Scientist: What surface does this nanobody cover on its target, the dinitrogenase iron-molybdenum cofactor biosynthesis domain-containing protein from Shuttleworthia?

Colleague: It lies across a helix, neighboring strands and loops, where nonpolar side chains sit among glutamines and charged residues. Every structure here, and every gain, loss or tie in binding, is computed rather than measured.

Scientist: The target sequence is: MPDRRIPMGLNYVAVTYDAGKPIPRFEKASYFNIYYVKAGKYSHGQMLSTLDIPADQLVDQLTAMRIKRVIARDFAPKSMALLRKAGIEFYGFSGGTDAAIAAYTRGELSPL

The starting nanobody, our first lead, is: EVQLVESGGGLVQAGGSLRLSCVASGIIIEDEVLAWYRQPPGNERDWVATISDVKIVYADSVKGRFTVSRDNAKNTLYLQMNSLEPEDTATYYCWDFEEDIWGQGTLVTVSS

In silico complex, binder last:
Amino acid sequence: MPDRRIPMGLNYVAVTYDAGKPIPRFEKASYFNIYYVKAGKYSHGQMLSTLDIPADQLVDQLTAMRIKRVIARDFAPKSMALLRKAGIEFYGFSGGTDAAIAAYTRGELSPL
Amino acid sequence: EVQLVESGGGLVQAGGSLRLSCVASGIIIEDEVLAWYRQPPGNERDWVATISDVKIVYADSVKGRFTVSRDNAKNTLYLQMNSLEPEDTATYYCWDFEEDIWGQGTLVTVSS
């Protein structure tokens, strides 16, 4: 097995999720799809329930999970400030979760 | 093969305390991102706490009453639950984020 003392969240990207709909804004997501991204490819891993979690706790949870990148439709100013302070890059996208992560892995998204 | 086994659940009166254990095999718990979730009867799983080498984060509903810790020598994750309330009644699960593996759960019932 690889040395697990290396932070494993460096390759994870969280994308907000609302089944059957475009990805929601950061603060309104009930779930995050967690994607593993390496060498221009992605695979879906886990789904994280985030219903009713306030933005500061959500950012802290992402930090604890070593997730350094998040994609949502958009972000409230308070959430952007919290994400910047935590060193988490964040990206806006209009569309579905698969389209968002695909655009990210192709380098088509610019951080906000 | 990664396995997580919870134990320590039971019936306890309101105001009481209980310690849950999650024994891991197939992974080194020290290096993992682990979480406790709970599922109240008839409800979805709710996040309780997350622990990693970066930080420990608690849901607001349990902060100050629950403590997550681990014993690396025993490869065991703990949830110390104090000042229990009937609303804490749930099946408690431990979860390994990277492996996406859940334990079987241990039932906690808090009577008034």
């Amino acid at each position: 097995m690889p040395d697990r003392r290396i932070p494993m969240g460096l390759n994870y990207v969280a994308v907000t999720y609302d089944a059957g709909k475009p990805i929601p804004r950061f603060e309104k997501a009930s779930y995050f799809n967690i994607y593993y991204v390496k060498a221009g490819k992605y695979s879906h891993g886990q789904m994280l329930s985030t219903l009713d979690i306030p933005a500061d706790q959500l950012v802290d949870q992402l930090t604890a999970m070593r997730i350094k990148r998040v994609i949502a439709r958009d972000f409230a100013p308070k959430s952007m400030a919290l994400l910047r302070k935590a060193g988490i890059e964040f990206y806006g996208f209009s569309g579905g979760t698969d389209a968002a992560i695909a655009a990210y892995t192709r380098g088509e998204l610019s951080p906000l | 093969e990664v396995q997580l086994v919870e134990s320590g659940g039971g019936l306890v009166q309101a105001g009481g305390s209980l310690r849950l254990s999650c024994v891991a095999s197939g992974i080194i718990i020290e290096d993992e991102v682990l979480a406790w979730y709970r599922q109240p009867p008839g409800n979805e799983r709710d996040w309780v706490a997350t622990i990693s080498d970066v930080k420990i984060v608690y849901a607001d509903s349990v902060k100050g009453r629950f403590t997550v810790s681990r014993d690396n020598a025993k490869n065991t994750l703990y949830l110390q639950m104090n000042s229990l309330e009937p609303e804490d009644t749930a099946t408690y699960y431990c979860w390994d984020f990277e492996e996406d593996i859940w334990g079987q759960g241990t039932l906690v019932t808090v009577s008034s």

Numbering runs sequentially along each chain, with no antibody scheme. In CDR3, binder F97 rests against target Y12, I34, Q46 and M65, and its backbone hydrogen-bonds to Q46. Would the F97M variant bind better or worse than the current lead?

Colleague: Far worse, by prediction. No reliable pose emerges, so there are no new contacts to read. Perhaps this version of the binder needs the rigid aromatic ring to settle on that patch.

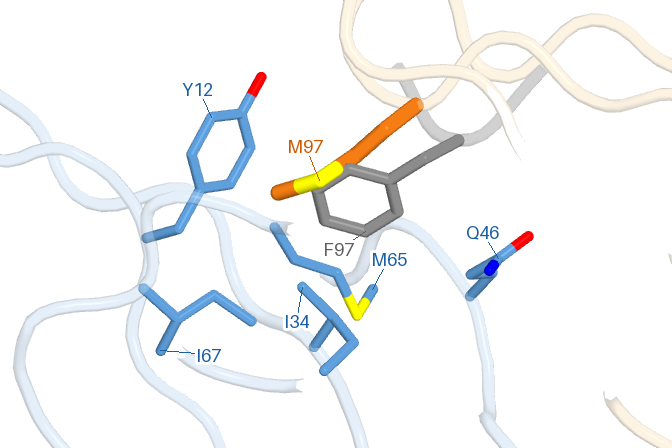
Binder F97M is shown near target Y12, I34, Q46, M65 and I67, with the old side chain gray, the new one orange and target residues blue. Throughout, dashed lines are the polar contacts of just the one model drawn; only those that persist from model to model count as bonds in the text.

Scientist: Binder D53, in CDR2, forms a salt bridge with target R66. Following D53N, how does binding compare?

Colleague: It is predicted to be much weaker, with no dependable placement on the target. Asparagine keeps roughly the shape of aspartate but lacks its charge, which suggests that the attraction to arginine matters.

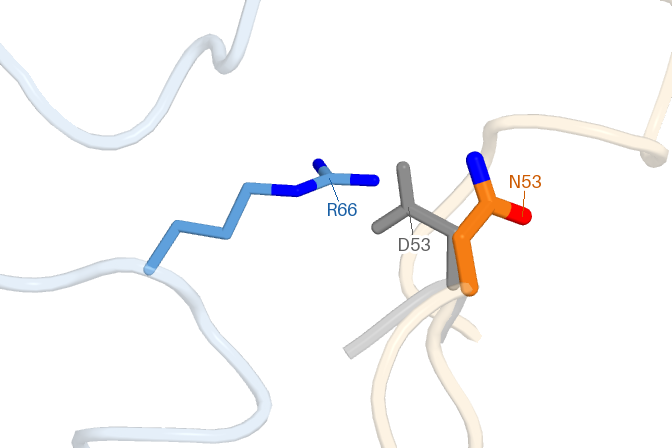
Binder D53N is overlaid on the earlier pose beside target R66.

Scientist: Binder G26, in CDR1, has no consistent contact with the target. Is binding impaired by G26K?

Colleague: No, predicted binding is preserved. The lysine finds no steady partner either, probably because it lies too far from the target. With nothing gained, glycine stays.

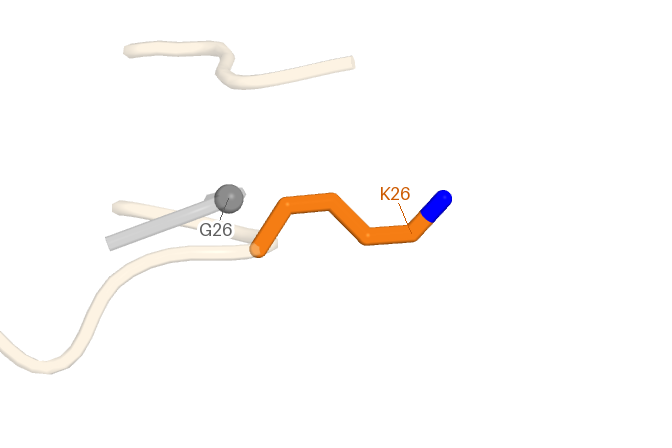
Binder G26K is shown with no target residue close enough to draw.

Scientist: Binder V33, also in CDR1, leans on target M65. Would V33L bind better or worse?

Colleague: The prediction is far worse, and the binder's position becomes uncertain. Leucine is also nonpolar, but it is longer and branches differently, so it may not fit the space that valine occupies.

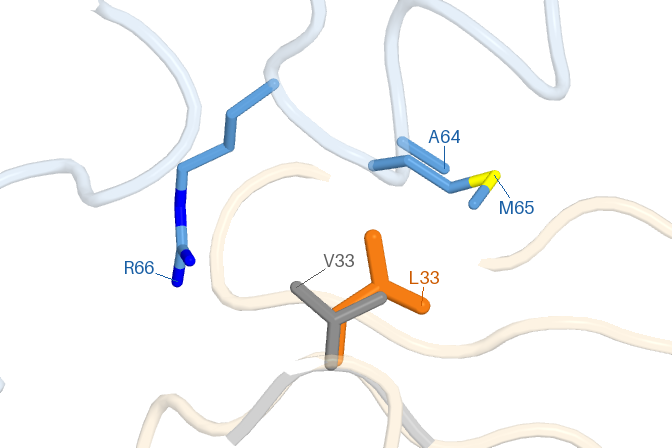
Binder V33L is overlaid on the earlier pose near target A64, M65 and R66.

Scientist: Binder V57 in CDR2 touches target D60, and binder W95 in CDR3 lies against target Q46. Following V57I and W95F together, how does the variant compare?

Colleague: It is expected to bind far worse, and it has no well-defined pose. One substitution adds bulk and the other removes it. Either could upset the packing, and this pair cannot tell us which.

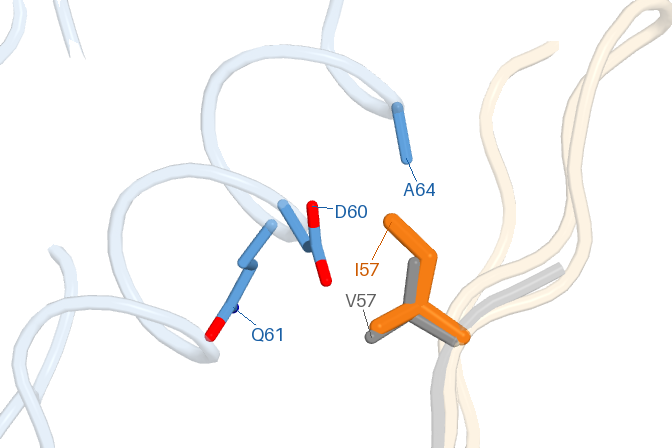
Binder V57I is overlaid on the earlier pose near target D60, Q61 and A64.

Scientist: Binder A59, in CDR2, only grazes target Q57. Is binding impaired by A59P?

Colleague: Not at all; predicted binding is enhanced, and this becomes the current lead. Proline makes the same marginal contact, so the contacts don't explain the gain. Its ring restricts the backbone and may hold this stretch in a shape suited to binding.

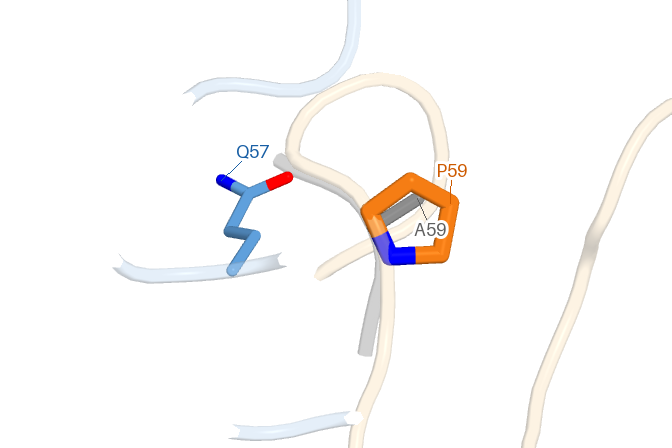
Binder A59P is shown beside target Q57.

Scientist: Binder V57 sits against target D60, while binder E99 in CDR3 forms a salt bridge with target R4. Would V57R with E99Y bind better or worse than the current lead?

Colleague: Far worse, as modelled, with no trustworthy pose. Arginine might seem a good partner for target D60, but it could crowd the helix, and tyrosine gives up the charge that pairs with R4. The two effects can't be separated here.

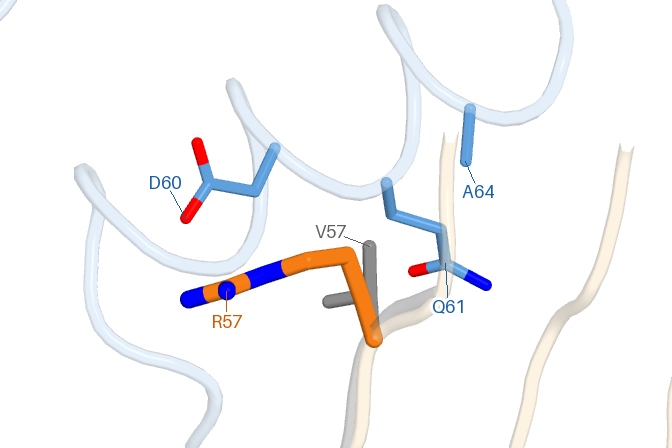
Binder V57R is overlaid on the earlier pose near target D60, Q61 and A64.

Scientist: In the current lead, binder F97 contacts target Y12, I34, Q46, M65 and I67, and keeps its backbone hydrogen bond to Q46. Following F97Y, how does binding compare?

Colleague: It is predicted to be worse. The binder adopts a different pose, with the tyrosine against target E27, D56 and K78 and hydrogen-bonded to S79. The added hydroxyl may be hard to accommodate in the original, largely nonpolar patch.

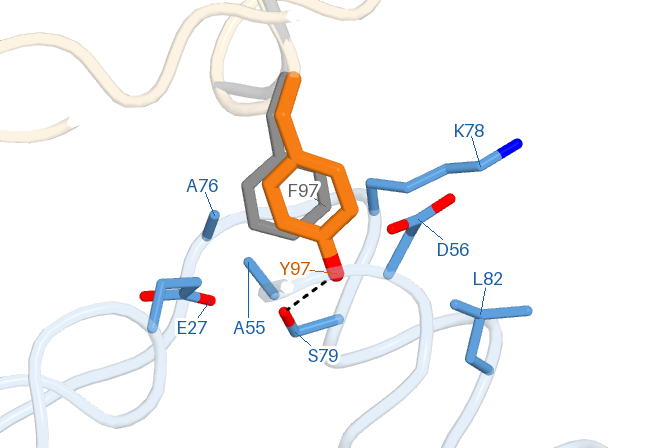
Binder F97Y is shown near target E27, D56, K78 and S79, with the old binder overlaid on the new pose.

Scientist: Back to binder D53 and its salt bridge with target R66. Is binding impaired by D53K?

Colleague: Yes, the prediction is weaker binding. Lysine keeps no steady target contact and brings a positive charge near arginine. Together with D53N, this points to a need for negative charge here.

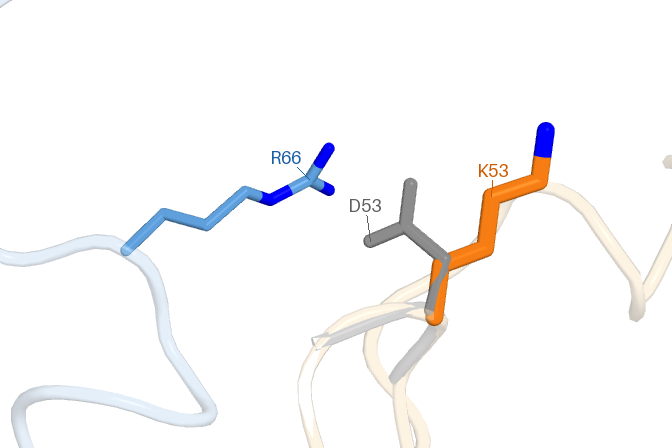
Binder D53K is shown with target R66.

Scientist: Binder F97 still sits among target Y12, I34, Q46, M65 and I67. With P59 now in the binder, would F97M bind better or worse?

Colleague: Better, by prediction, and it becomes the current lead. Methionine nestles against target Y12, M65 and I67, giving up the I34 and Q46 contacts. In the framework, binder Y37 gains packing with target L48 and a hydrogen bond to Q61, and binder E44 meets target Y31. A flexible side chain may let the framework settle closer. The same substitution fares badly with binder A59, so its benefit appears to depend on the proline.

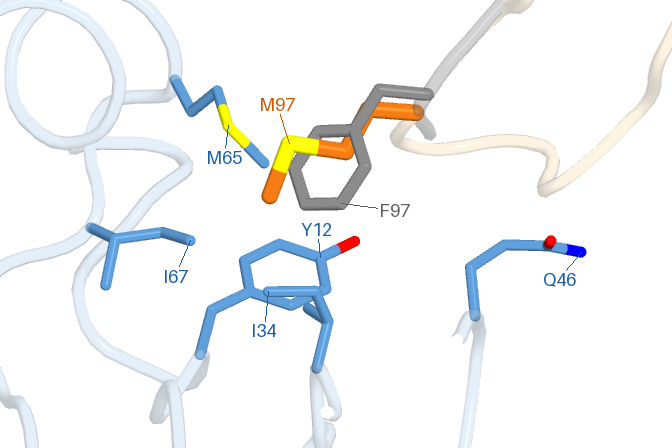
Binder F97M is shown among target Y12, I34, Q46, M65 and I67.

Scientist: Binder P59 just brushes target Q57. Following P59Y, how does the variant compare with the current lead?

Colleague: Its computed binding is far worse, even though tyrosine reaches target I53. That new contact probably cannot make up for losing proline's backbone restraint.

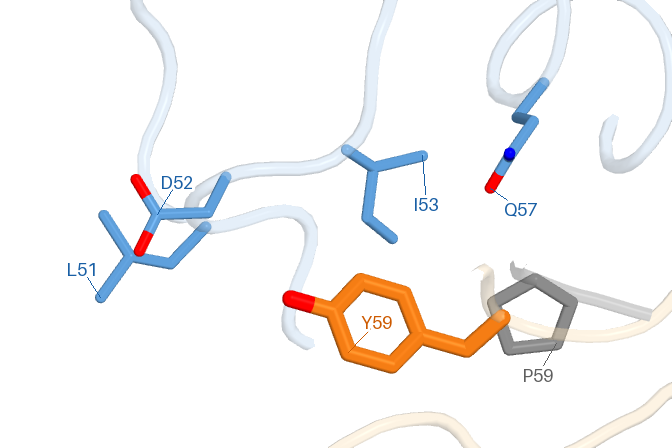
Binder P59Y is shown near target L51, D52, I53 and Q57.

Scientist: Binder S52, in CDR2, hydrogen-bonds to the backbone of target A64. Is binding impaired by S52H?

Colleague: Yes, severely in the prediction, and no convincing pose remains. Serine's short reach implies a close approach to the target backbone, which likely leaves no room for a histidine ring.

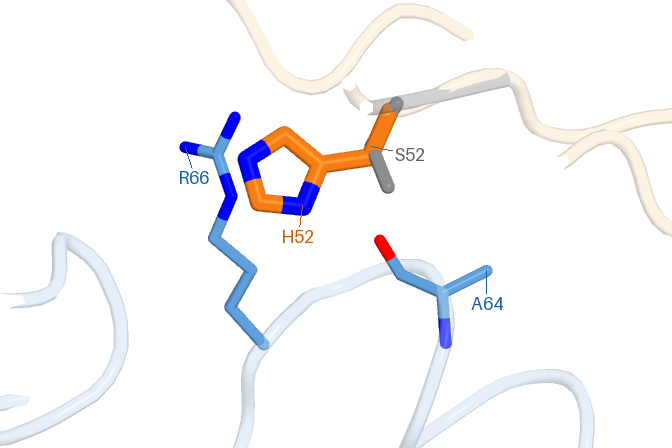
Binder S52H is overlaid on the earlier pose near target A64 and R66.

Scientist: Binder D31, in CDR1, hydrogen-bonds through its backbone to target R66. Would D31E bind better or worse?

Colleague: Neither; predicted binding is about the same, and the current lead stands. Glutamate keeps that bond, presumably because a main-chain contact depends little on side-chain length.

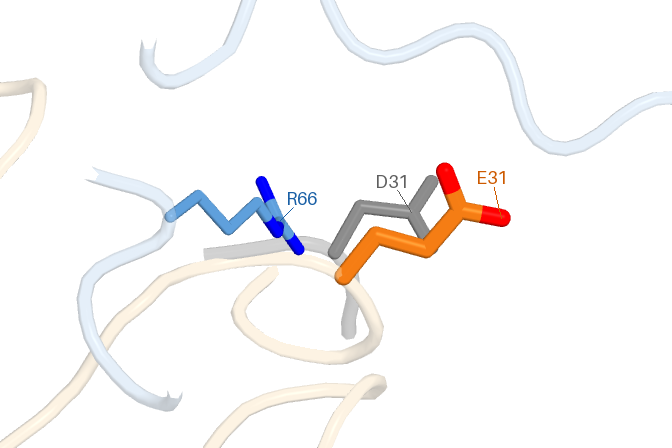
Binder D31E is shown beside target R66.

Scientist: And following D31K, which reverses the charge at that same backbone contact, how does binding compare?

Colleague: It is expected to be comparable, so the current lead is unchanged. The bond to target R66 survives, though binder E98 loses its packing against target M8. Charge at binder position 31 seems to matter little by itself.

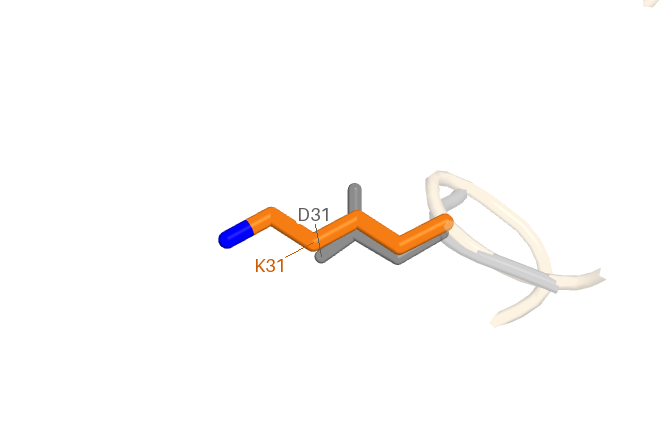
Binder D31K is shown without any target residue drawn.

Scientist: Binder W95 now lies against target Q46, L48 and M65. Is binding impaired by W95Q?

Colleague: Yes, predicted binding falls sharply, and the binder can't be placed reliably. A smaller, polar glutamine probably cannot replace the broad face of tryptophan. The variant containing W95F fits that reading, though it also carries V57I.

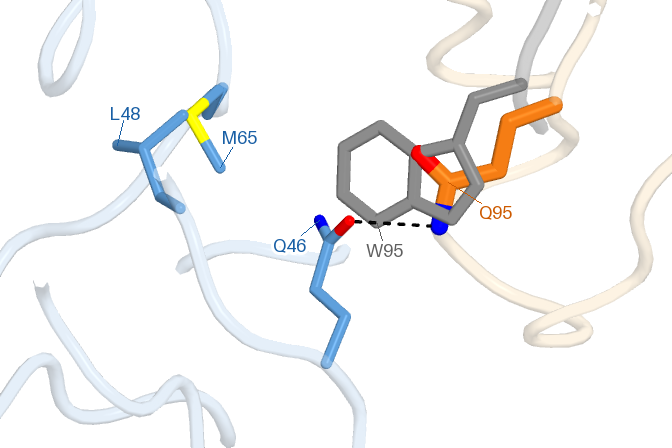
Binder W95Q is shown near target Q46, L48 and M65.

Scientist: Binder D100, in CDR3, touches target G45 and Q46 and hydrogen-bonds to Q46, while binder D31 has its backbone bond to target R66. Would D31K with D100N bind better or worse?

Colleague: Better, as modelled, and both substitutions enter the current lead. Binder K31 keeps its backbone bond. Binder N100 still touches target G45 and bonds to Q46, and adds a hydrogen bond to the G45 backbone, while binder W102 loses its bond to Q46. Since D31K alone is neutral, D100N likely supplies the gain, although the two could cooperate. Asparagine's amide can donate a hydrogen bond, which charged aspartate cannot.

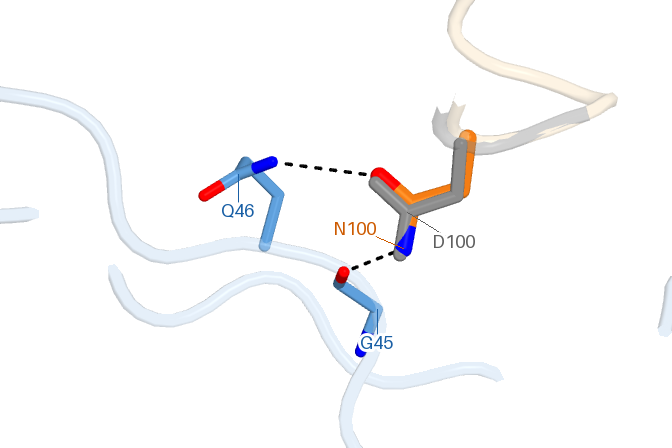
Binder D100N is shown beside target G45 and Q46.

Scientist: Binder P59 still has only a glancing contact with target Q57. Following P59Q, how does binding compare?

Colleague: It is predicted to be far worse. Glutamine hardly touches Q57 either, though binder Y58 gains a backbone hydrogen bond to it. Binder E32 loses its salt bridge with target R4, binder Y37 its hydrogen bond to target Q61, and binder V54 its packing against target R66. Such scattered losses suggest that proline helps position the wider interface.

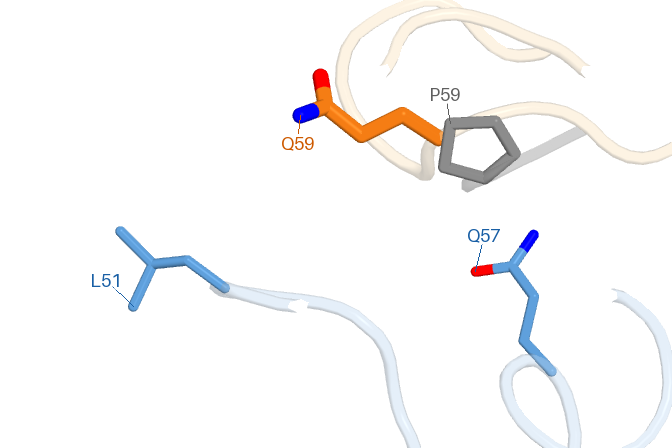
Binder P59Q is shown near target L51 and Q57.

Scientist: Which design is best overall?

Colleague: The one carrying D31K, A59P, F97M and D100N. It is predicted to bind far better than the starting nanobody, with a confidently modelled interface.

Its sequence is: EVQLVESGGGLVQAGGSLRLSCVASGIIIEKEVLAWYRQPPGNERDWVATISDVKIVYPDSVKGRFTVSRDNAKNTLYLQMNSLEPEDTATYYCWDMEENIWGQGTLVTVSS

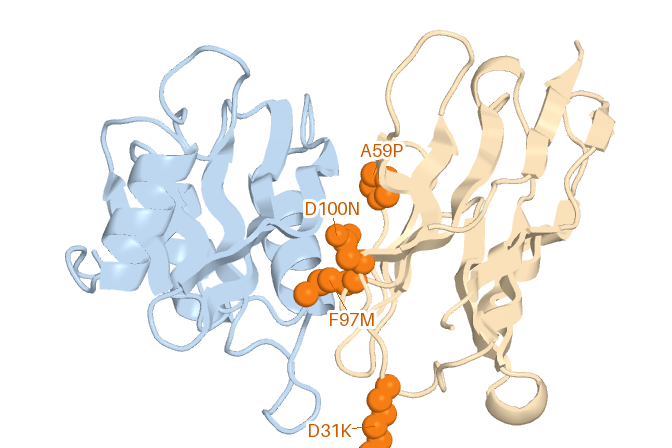
The whole final complex is shown with the target pale blue, the binder pale orange and the side chains that differ from the start as orange spheres.

Scientist: So what does this target want from a binder?

Colleague: The predictions favor closely fitted nonpolar side chains around target M65: a compact valine at binder position 33, a broad tryptophan at 95, and methionine at 97, provided proline occupies 59. That proline outperforms alanine, tyrosine and glutamine despite scarcely meeting the target.

Around that center, they favor binder D53 for its charge opposite target R66, a small S52 against the backbone of target A64, and probably the amide of N100 beside target G45 and Q46. Binder E32 and E99 pair with target R4, binder K55 pairs with target D60, and the binder's framework adds contacts through Y37, E44, W47, D60 and W102, though no variant isolates these contributions. Binder positions 26 and 31 tolerate the substitutions tried.

The predictions argue against extra bulk at binder positions 33 and 52, losing the negative charge at 53, replacing the proline at 59, a smaller polar residue at 95, or tyrosine at 97. Binder V57 is also safest kept, although that evidence comes only from paired substitutions.